The starting design is a helical minibinder of 94 residues, set against a glutathione S-transferase from Rhynchospora.

Target sequence: MLQEAREAFKTLEQALGSKNFFGGDQIGYLDLAIGWYAFWIPIYEEIESVSIVDNKNAPLLKAWFAKILDVDMIKTSLPPRDKVYEFSKHLQAHWRNASPLK

Starting design: SEEIERKLREKAMLLRLIIPPFPAAKDAKKHGDEEDFELAKRLMRKLARIVGNRKVERYVERVLDGFDRGEPEEFNEEEAAELFEDIREDVLAQ

This is the structural model for those sequences.
Amino acid sequence: MLQEAREAFKTLEQALGSKNFFGGDQIGYLDLAIGWYAFWIPIYEEIESVSIVDNKNAPLLKAWFAKILDVDMIKTSLPPRDKVYEFSKHLQAHWRNASPLK
Amino acid sequence: SEEIERKLREKAMLLRLIIPPFPAAKDAKKHGDEEDFELAKRLMRKLARIVGNRKVERYVERVLDGFDRGEPEEFNEEEAAELFEDIREDVLAQ
Repeated sequence: MLQEAREAFKTLEQALGSKNFFGGDQIGYLDLAIGWYAFWIPIYEEIESVSIVDNKNAPLLKAWFAKILDVDMIKTSLPPRDKVYEFSKHLQAHWRNASPLK
Repeated sequence: SEEIERKLREKAMLLRLIIPPFPAAKDAKKHGDEEDFELAKRLMRKLARIVGNRKVERYVERVLDGFDRGEPEEFNEEEAAELFEDIREDVLAQ
């Protein structure tokens, strides 16, 4: 499953190519729709100690993570990282214990 | 078992990528062209197929249809919880 996800992101990187953003020199639809990935994926990788998007698998997409997180529209829309990190650990415990989220 | 827990965590991660938590996505159509939009659709469908859950696949098609109409879906915590639970039930039934 993680390997299939890695292949999907490798394909996404091919669509990015050498562009700064999926929209070219400026952010476009795809950058806005999936900009969340640059925030969420590294948090998941840290918590689970796995690698999904890295310099070996998808170096251009990894570089895009840094670029998109620096865009004001994206930065100001993101929740605090520590709250998302703690929520993500709670979700992990939920799946492990099969407890309701509430 | 640990393998079942790992499988659930992986599916939950993919579902989290699929569910649009990002308010700016409502205006995304104004910022892109048709090629960008088609790439987003292919990615979302690919992720849903990797999850391998029929409700998730139907959810993705509903979300994408909303984007096509200019009426994007908003994040729904109750529906997200129902999708997570359905995935969990599928995995545990195996």

The binder's first helix lies against the target's Met1, Trp40, Tyr44 and Trp95. Its third helix runs along the target's Ala8, Leu30 and Tyr37, while residues around its second helix meet the target's Tyr29 and Leu32. All structures here are predicted, and every binding outcome is computed from them rather than measured. Each candidate is made from the working design, the best so far, and compared with it.

## Candidate 1: position 40

Changing alanine 40 to proline, in the third helix, yields a binder predicted to grip the target less firmly than the working design. Ala40 only grazes the target's Tyr29 and Leu30, and the variant has no reliable pose. Proline lacks a backbone NH and may disrupt the helix. It is dropped.

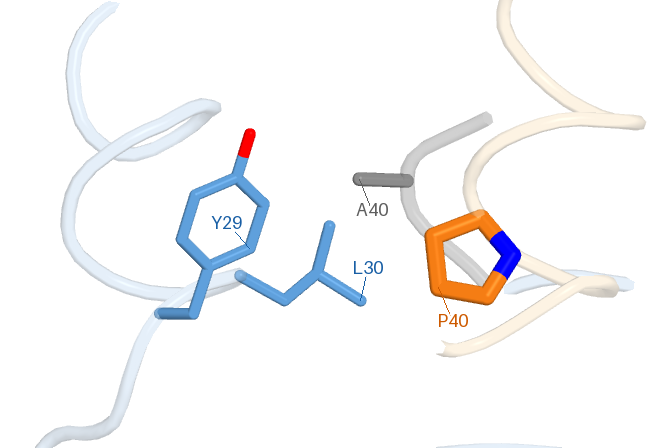
Alanine 40 to proline, laid onto the earlier pose near the target's Tyr29 and Leu30, with the old side chain gray, the new one orange and target residues blue. Each close-up shows one of several predicted models, with close polar atoms joined by dashes; the text follows the consensus of the predictions, so the two can differ.

## Candidate 2: position 9

The arginine 9 to tyrosine variant, altered in the first helix, performs worse in prediction. Arg9 forms a salt bridge with the target's Glu48, though it also lies near the target's like-charged Arg96. Neutral tyrosine cannot keep that bridge, but without a dependable pose the cause is uncertain. Arginine stays.

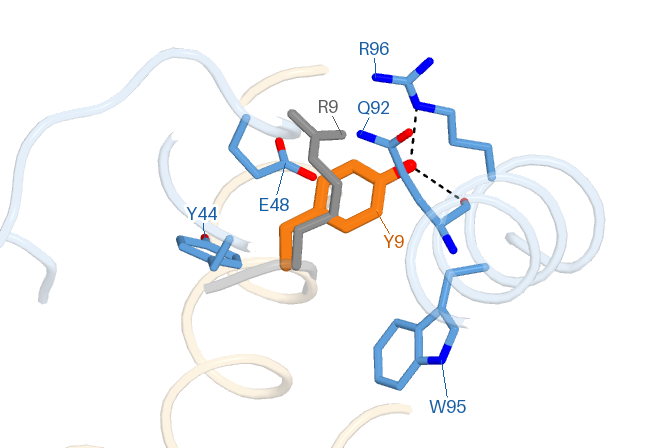
Arginine 9 to tyrosine, with the target's Tyr44, Glu48, Gln92, Trp95 and Arg96.

## Candidate 3: position 43

With leucine 43 changed to glutamate in the third helix, interaction is predicted to be disfavored. Leu43 rests on the target's Ile34 and Tyr37, whereas the variant cannot be placed with confidence. Burying a charge on this hydrophobic patch is probably costly. The substitution is discarded.

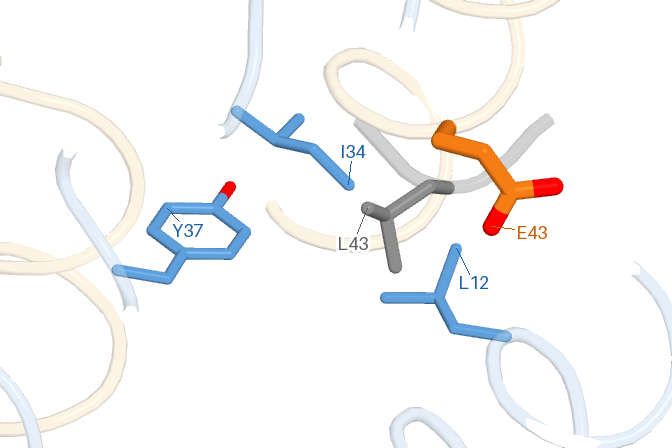
Leucine 43 to glutamate, with the target's Leu12, Ile34 and Tyr37.

## Candidate 4: position 67

Once phenylalanine 67 becomes isoleucine in the fourth helix, the design is a tighter binder in the model. Phe67 hardly reaches the target's Tyr29, but Ile67 packs against it, perhaps because a compact, branched side chain fits beside that ring more easily. The binder's Phe22 also gains contact with the target's Pro79. This becomes the working design.

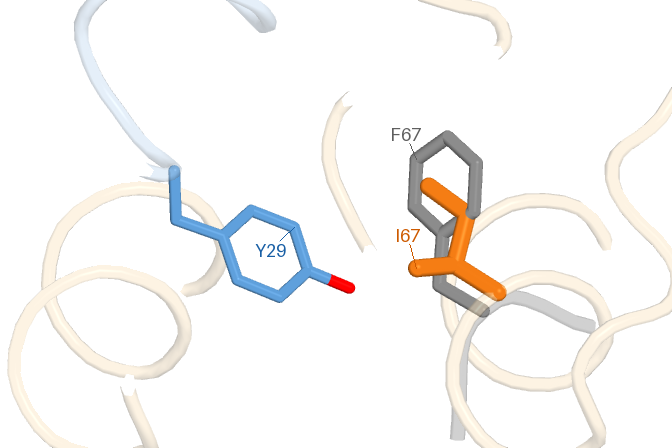
Phenylalanine 67 to isoleucine, with the target's Tyr29.

## Candidate 5: positions 37 and 43

Phenylalanine 37 to lysine and leucine 43 to phenylalanine, both in the third helix, are together predicted to favor complex formation. Lys37 leans on the target's Tyr29 as its predecessor did. Where Leu43 touched the target's Leu12 and Ile34, Phe43 spans Ala8, Phe9, Leu12 and Tyr37, plausibly filling the hydrophobic patch better.

The pose shifts too: the binder's Met13 gains a backbone hydrogen bond to the target's Tyr44, and the binder's Arg9 loses its salt bridge, which thus seems dispensable. Neither substitution can be credited alone, and both are carried forward.

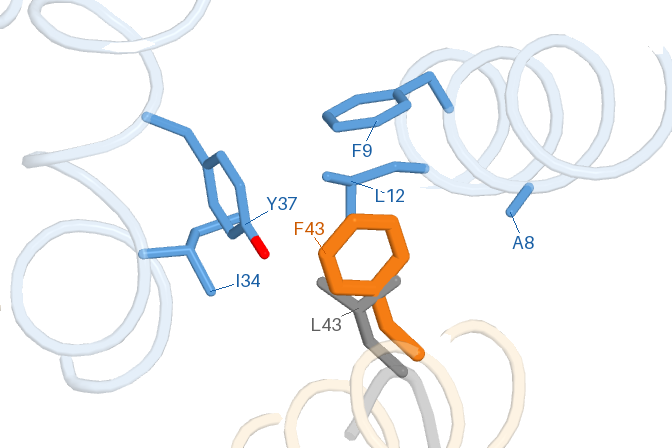
Leucine 43 to phenylalanine, with the target's Ala8, Phe9, Leu12, Ile34 and Tyr37.

## Candidate 6: positions 11 and 21

Lysine 11 to glutamine in the first helix, with proline 21 to tyrosine in the following loop, gives a predicted affinity loss. Position 11 touches the target's Met1 either way. Pro21 sat against the target's Trp40 and Phe87, while Tyr21 meets Pro79 instead, and the binder's Pro20 leaves the target's Trp36. Proline's rigidity may hold this loop against the aromatic rings. Neither substitution is kept.

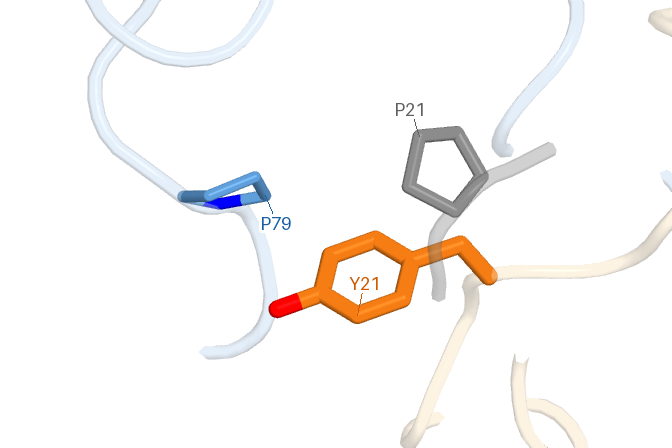
Proline 21 to tyrosine near the target's Pro79, with the old binder laid onto the new pose.

## Candidate 7: positions 40 and 81

Alanine 40 to glutamate in the third helix and alanine 81 to valine in the fifth yield a binder expected to grip about as firmly as the working design. Glu40 adds a hydrogen bond to alanine's contact with the target's Tyr29 and reaches Leu30. Val81 loses alanine's faint touch on the target's Trp95. The pose shifts, with gains and losses that may cancel. The working design stands.

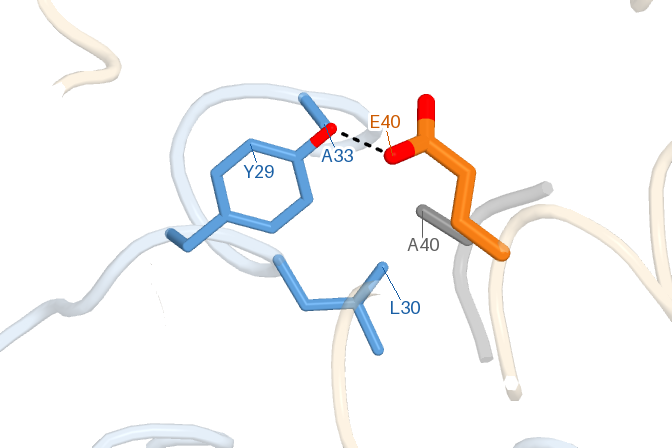
Alanine 40 to glutamate, with the target's Tyr29, Leu30 and Ala33.

## Candidate 8: positions 68 and 84

The variant with aspartate 68 to leucine in the fourth helix and phenylalanine 84 to tyrosine in the fifth performs worse in the model. Asp68 hydrogen-bonds to the target's Tyr29, whereas Leu68 packs there and can bond only through its backbone. Either ring at 84 rests on the target's Trp95. The lost carboxylate or the added hydroxyl could be responsible, and both substitutions are dropped.

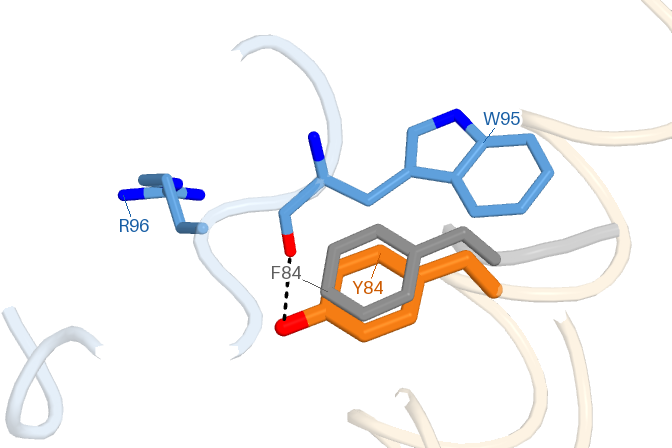
Phenylalanine 84 to tyrosine, with the target's Trp95 and Arg96.

## Candidate 9: positions 31 and 36

With histidine 31 to tyrosine in a loop and aspartate 36 to glutamine in the third helix, interaction is predicted to be favored. Tyr31 keeps histidine's contacts with the target's Gly28 and Leu32 and adds Tyr29. Asp36 merely rested on the target's Tyr29, but Gln36 hydrogen-bonds to the backbone of Tyr29 and Leu30 and packs against Phe22, Gly28 and Leu30. Its extra reach and an amide that can donate and accept bonds probably suit exposed backbone. The pair joins the working design, with the credit shared.

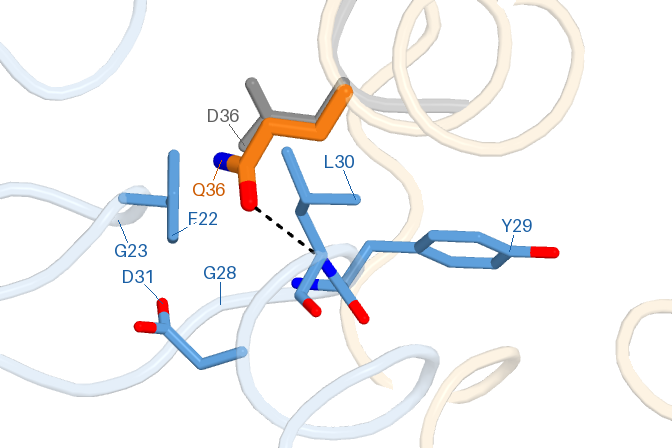
Aspartate 36 to glutamine, with the target's Phe22, Gly23 and Gly28 through Asp31.

## Candidate 10: position 5

Once glutamate 5 becomes aspartate in the first helix, the modelled binding is neither clearly tighter nor weaker. The shorter side chain keeps the charge but loses contact with the target's Leu101, suggesting that this peripheral contact matters little. Glutamate stays.

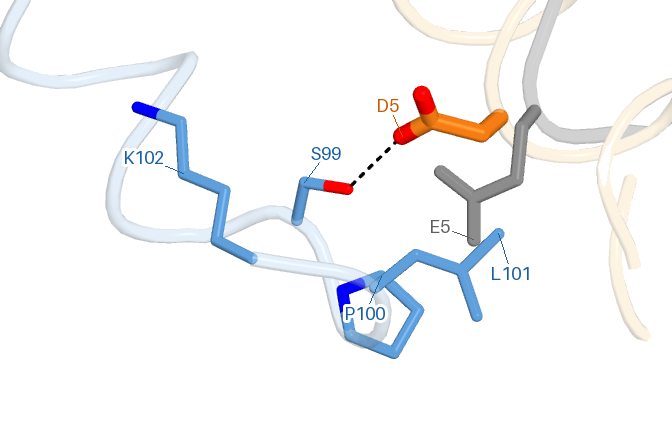
Glutamate 5 to aspartate, with the target's Ser99 through Lys102.

## Candidate 11: positions 28 and 40

Alanine 28 to serine in the second helix and alanine 40 to glycine in the third are predicted to disfavor complex formation. Ser28 keeps alanine's contact with the target's Tyr29 and adds hydrogen bonds to the backbone of Tyr29 and Ala33. Ala40 brushed the target's Tyr29, Leu30 and Ala33, while Gly40 brushes only Leu30. Glycine, like proline, may weaken the helix, whereas helix-friendly glutamate was tolerated. Both substitutions are discarded.

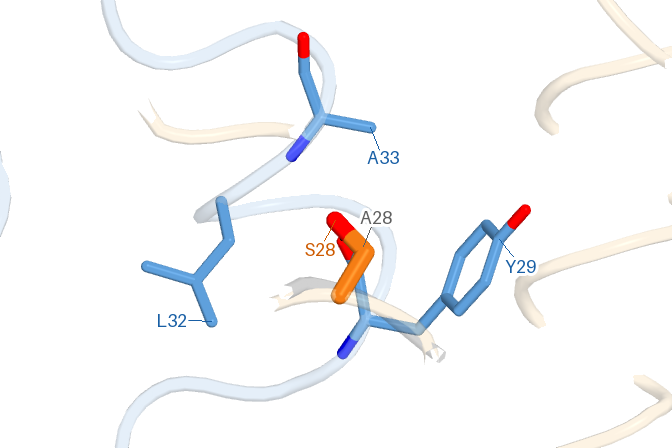
Alanine 28 to serine, with the target's Tyr29, Leu32 and Ala33.

## Candidate 12: positions 16 and 43

Arginine 16 to tryptophan in the first helix, with phenylalanine 43 to isoleucine in the third, gives roughly equal predicted affinity. Trp16 gives up arginine's salt bridge to the target's Glu48 but packs on Trp40, Phe87 and Leu91, and the binder's Arg9 takes over the bridge. Ile43 stays on the target's Ala8 and Leu12 while losing Phe9, Ile34 and Tyr37. New aromatic packing may offset that loss. Neither is adopted.

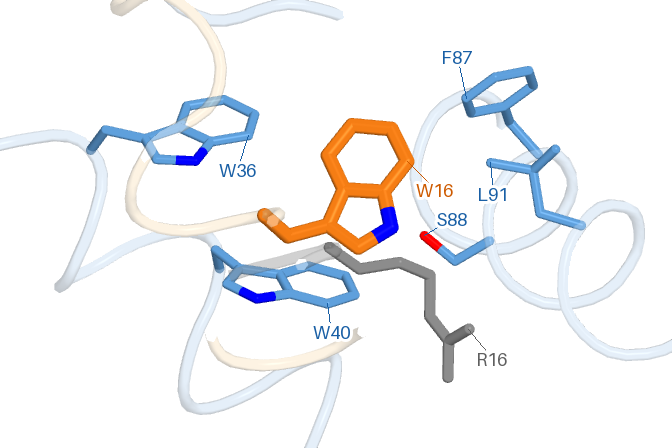
Arginine 16 to tryptophan near the target's Trp36, Trp40, Phe87 and Leu91, with the old binder laid onto the new pose.

## Candidate 13: positions 16 and 17

Arginine 16 to glutamate and leucine 17 to lysine, in the first helix, yield a binder predicted to grip far less firmly. Glu16 trades the salt bridge with the target's Glu48 for hydrogen bonds to Ser88 and Gln92. Leu17 packed on the target's Ile41 and Tyr44, and Lys17 now lies among Tyr37, Trp40 and Ile41. Reversing one charge and placing another in hydrophobic surroundings could both be costly. The pair is dropped.

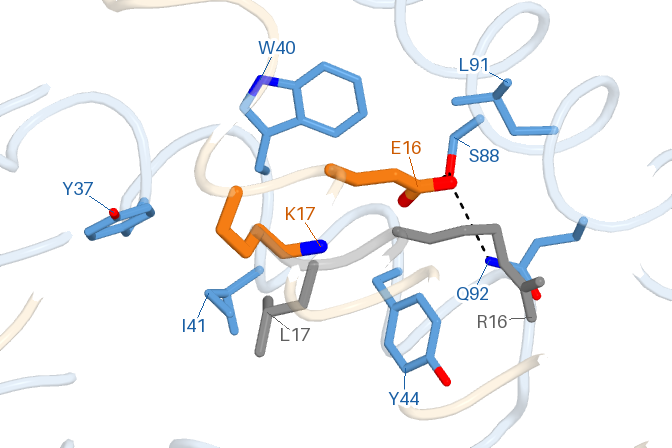
Arginine 16 to glutamate and leucine 17 to lysine, with the target's Tyr37, Trp40, Ile41, Tyr44, Ser88 and Gln92.

## Candidate 14: positions 31 and 43

The variant with tyrosine 31 to glutamate in the loop and phenylalanine 43 to tyrosine in the third helix performs far worse in prediction. Glu31 loses the ring's contacts with the target's Gly28, Tyr29 and Leu32. Tyr43 hydrogen-bonds to the target's Tyr37 but leaves Phe9 and Ile34, and the pose shifts. Both sites seem to prefer nonpolar packing, though their effects cannot be separated. Neither substitution is kept.

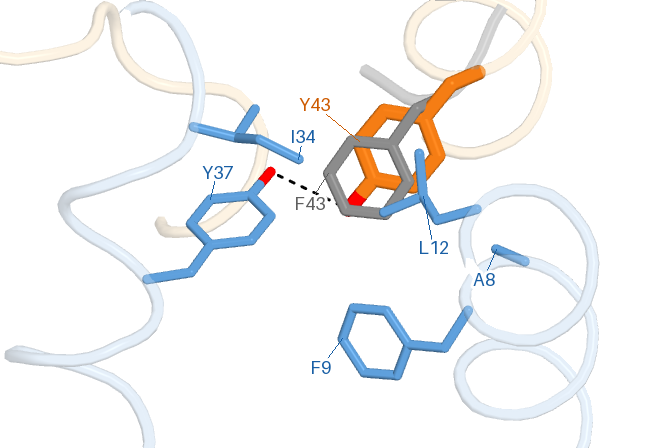
Phenylalanine 43 to tyrosine, with the target's Ala8, Phe9, Leu12, Ile34 and Tyr37.

## Candidate 15: positions 15 and 47

With leucine 15 to lysine in the first helix and leucine 47 to tyrosine in the third, interaction is predicted to be strongly disfavored. Lys15 loses leucine's packing on the target's Trp95. Either residue at 47 only skims the target around Tyr37. The lost hydrophobic contact may matter, or the bulkier tyrosine may crowd the binder's own helices. Both leucines stay.

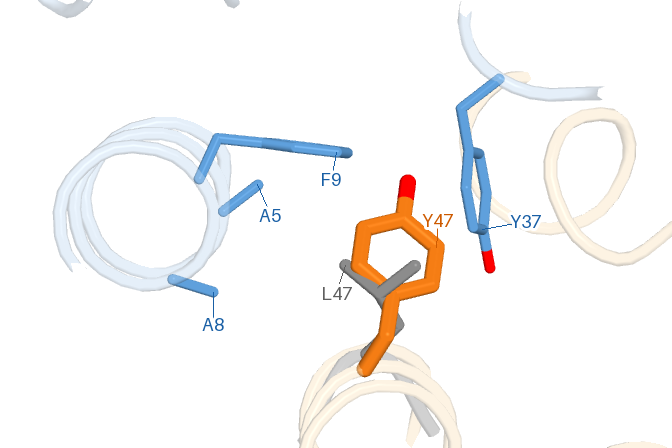
Leucine 47 to tyrosine, with the target's Ala5, Ala8, Phe9 and Tyr37.

## Candidate 16: position 8

Once leucine 8 becomes valine in the first helix, predicted binding is about the same. Both side chains just graze the target's Ser99, so the shortening probably sacrifices little. The substitution is not adopted.

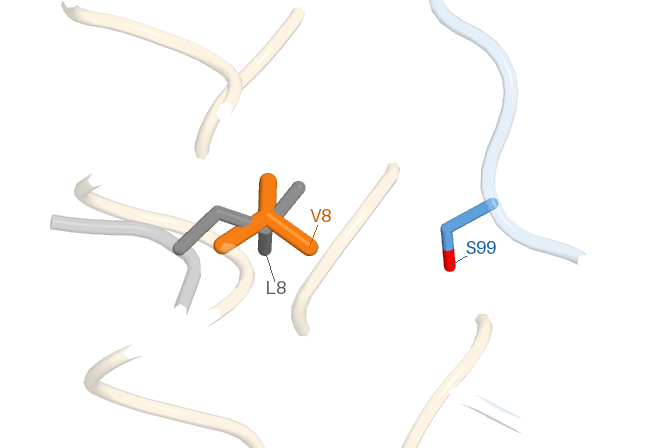
Leucine 8 to valine, with the target's Ser99.

## Candidate 17: position 23

Proline 23 to threonine, in the second helix, is expected to leave complex formation essentially unaffected. Either residue makes only glancing contact with the target's Ser77, so proline's ring seems unnecessary here. The working design is unchanged.

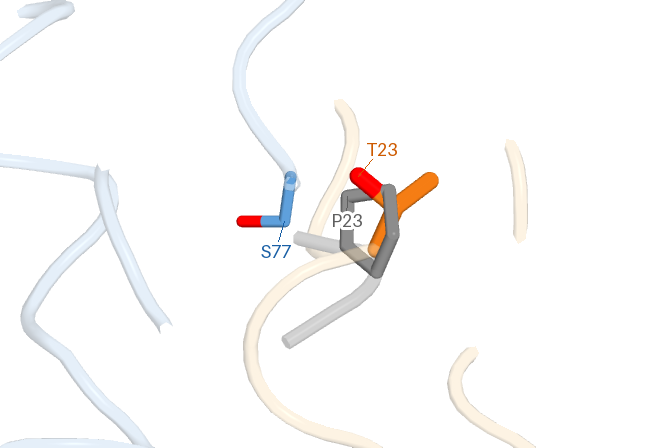
Proline 23 to threonine, with the target's Ser77.

## Candidate 18: position 14

Leucine 14 to isoleucine, in the first helix, gives a predicted affinity gain. Both isomers pack on the target's Met1, and the binder's Ala12 gains contact with the target's Trp95. The different branching may seat the helix better, but the contacts explain little. The substitution is kept.

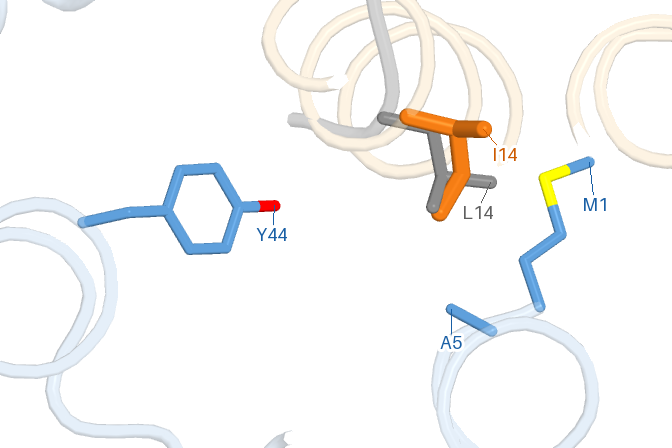
Leucine 14 to isoleucine, with the target's Met1, Ala5 and Tyr44.

## What the target wants

The best design overall carries Ile14, Tyr31, Gln36, Lys37, Phe43 and Ile67. It has a confidently modelled interface and is predicted to bind far better than the starting design.

Final design: SEEIERKLREKAMILRLIIPPFPAAKDAKKYGDEEQKELAKRFMRKLARIVGNRKVERYVERVLDGIDRGEPEEFNEEEAAELFEDIREDVLAQ

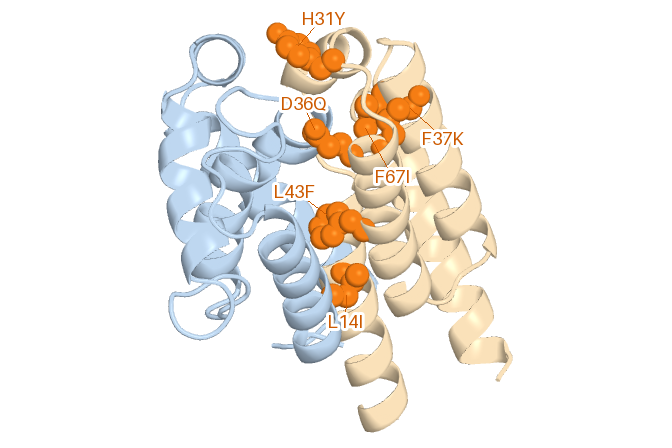
The final complex, with the target pale blue, the binder pale orange and side chains that differ from the start as orange spheres.

The predictions favor a binder that covers the target's hydrophobic surfaces. Binder position 43 suits a nonpolar side chain, such as phenylalanine, against the target's Ala8, Phe9, Leu12 and Tyr37. Around the target's Tyr29, they favor isoleucine at binder position 67, a ring at 31, and glutamine at 36 to bond with the target's backbone.

Along the first helix, the favored residues are isoleucine at 14 for the target's Met1, and leucines at 15 and 17 for its Trp95 and Tyr44. Binder position 16 accommodates arginine, pairing with the target's Glu48, or possibly tryptophan, packing against nearby rings. Proline at 21 appears worth keeping, while positions 5, 8 and 23 tolerate the changes tried.

The predictions argue against charges at binder positions 15, 17, 31 and 43, an acid at 16, tyrosine at 9, and proline or glycine at 40, although much of that evidence comes from paired substitutions. They also suggest that a new hydrogen bond seldom pays when packing is lost along with it.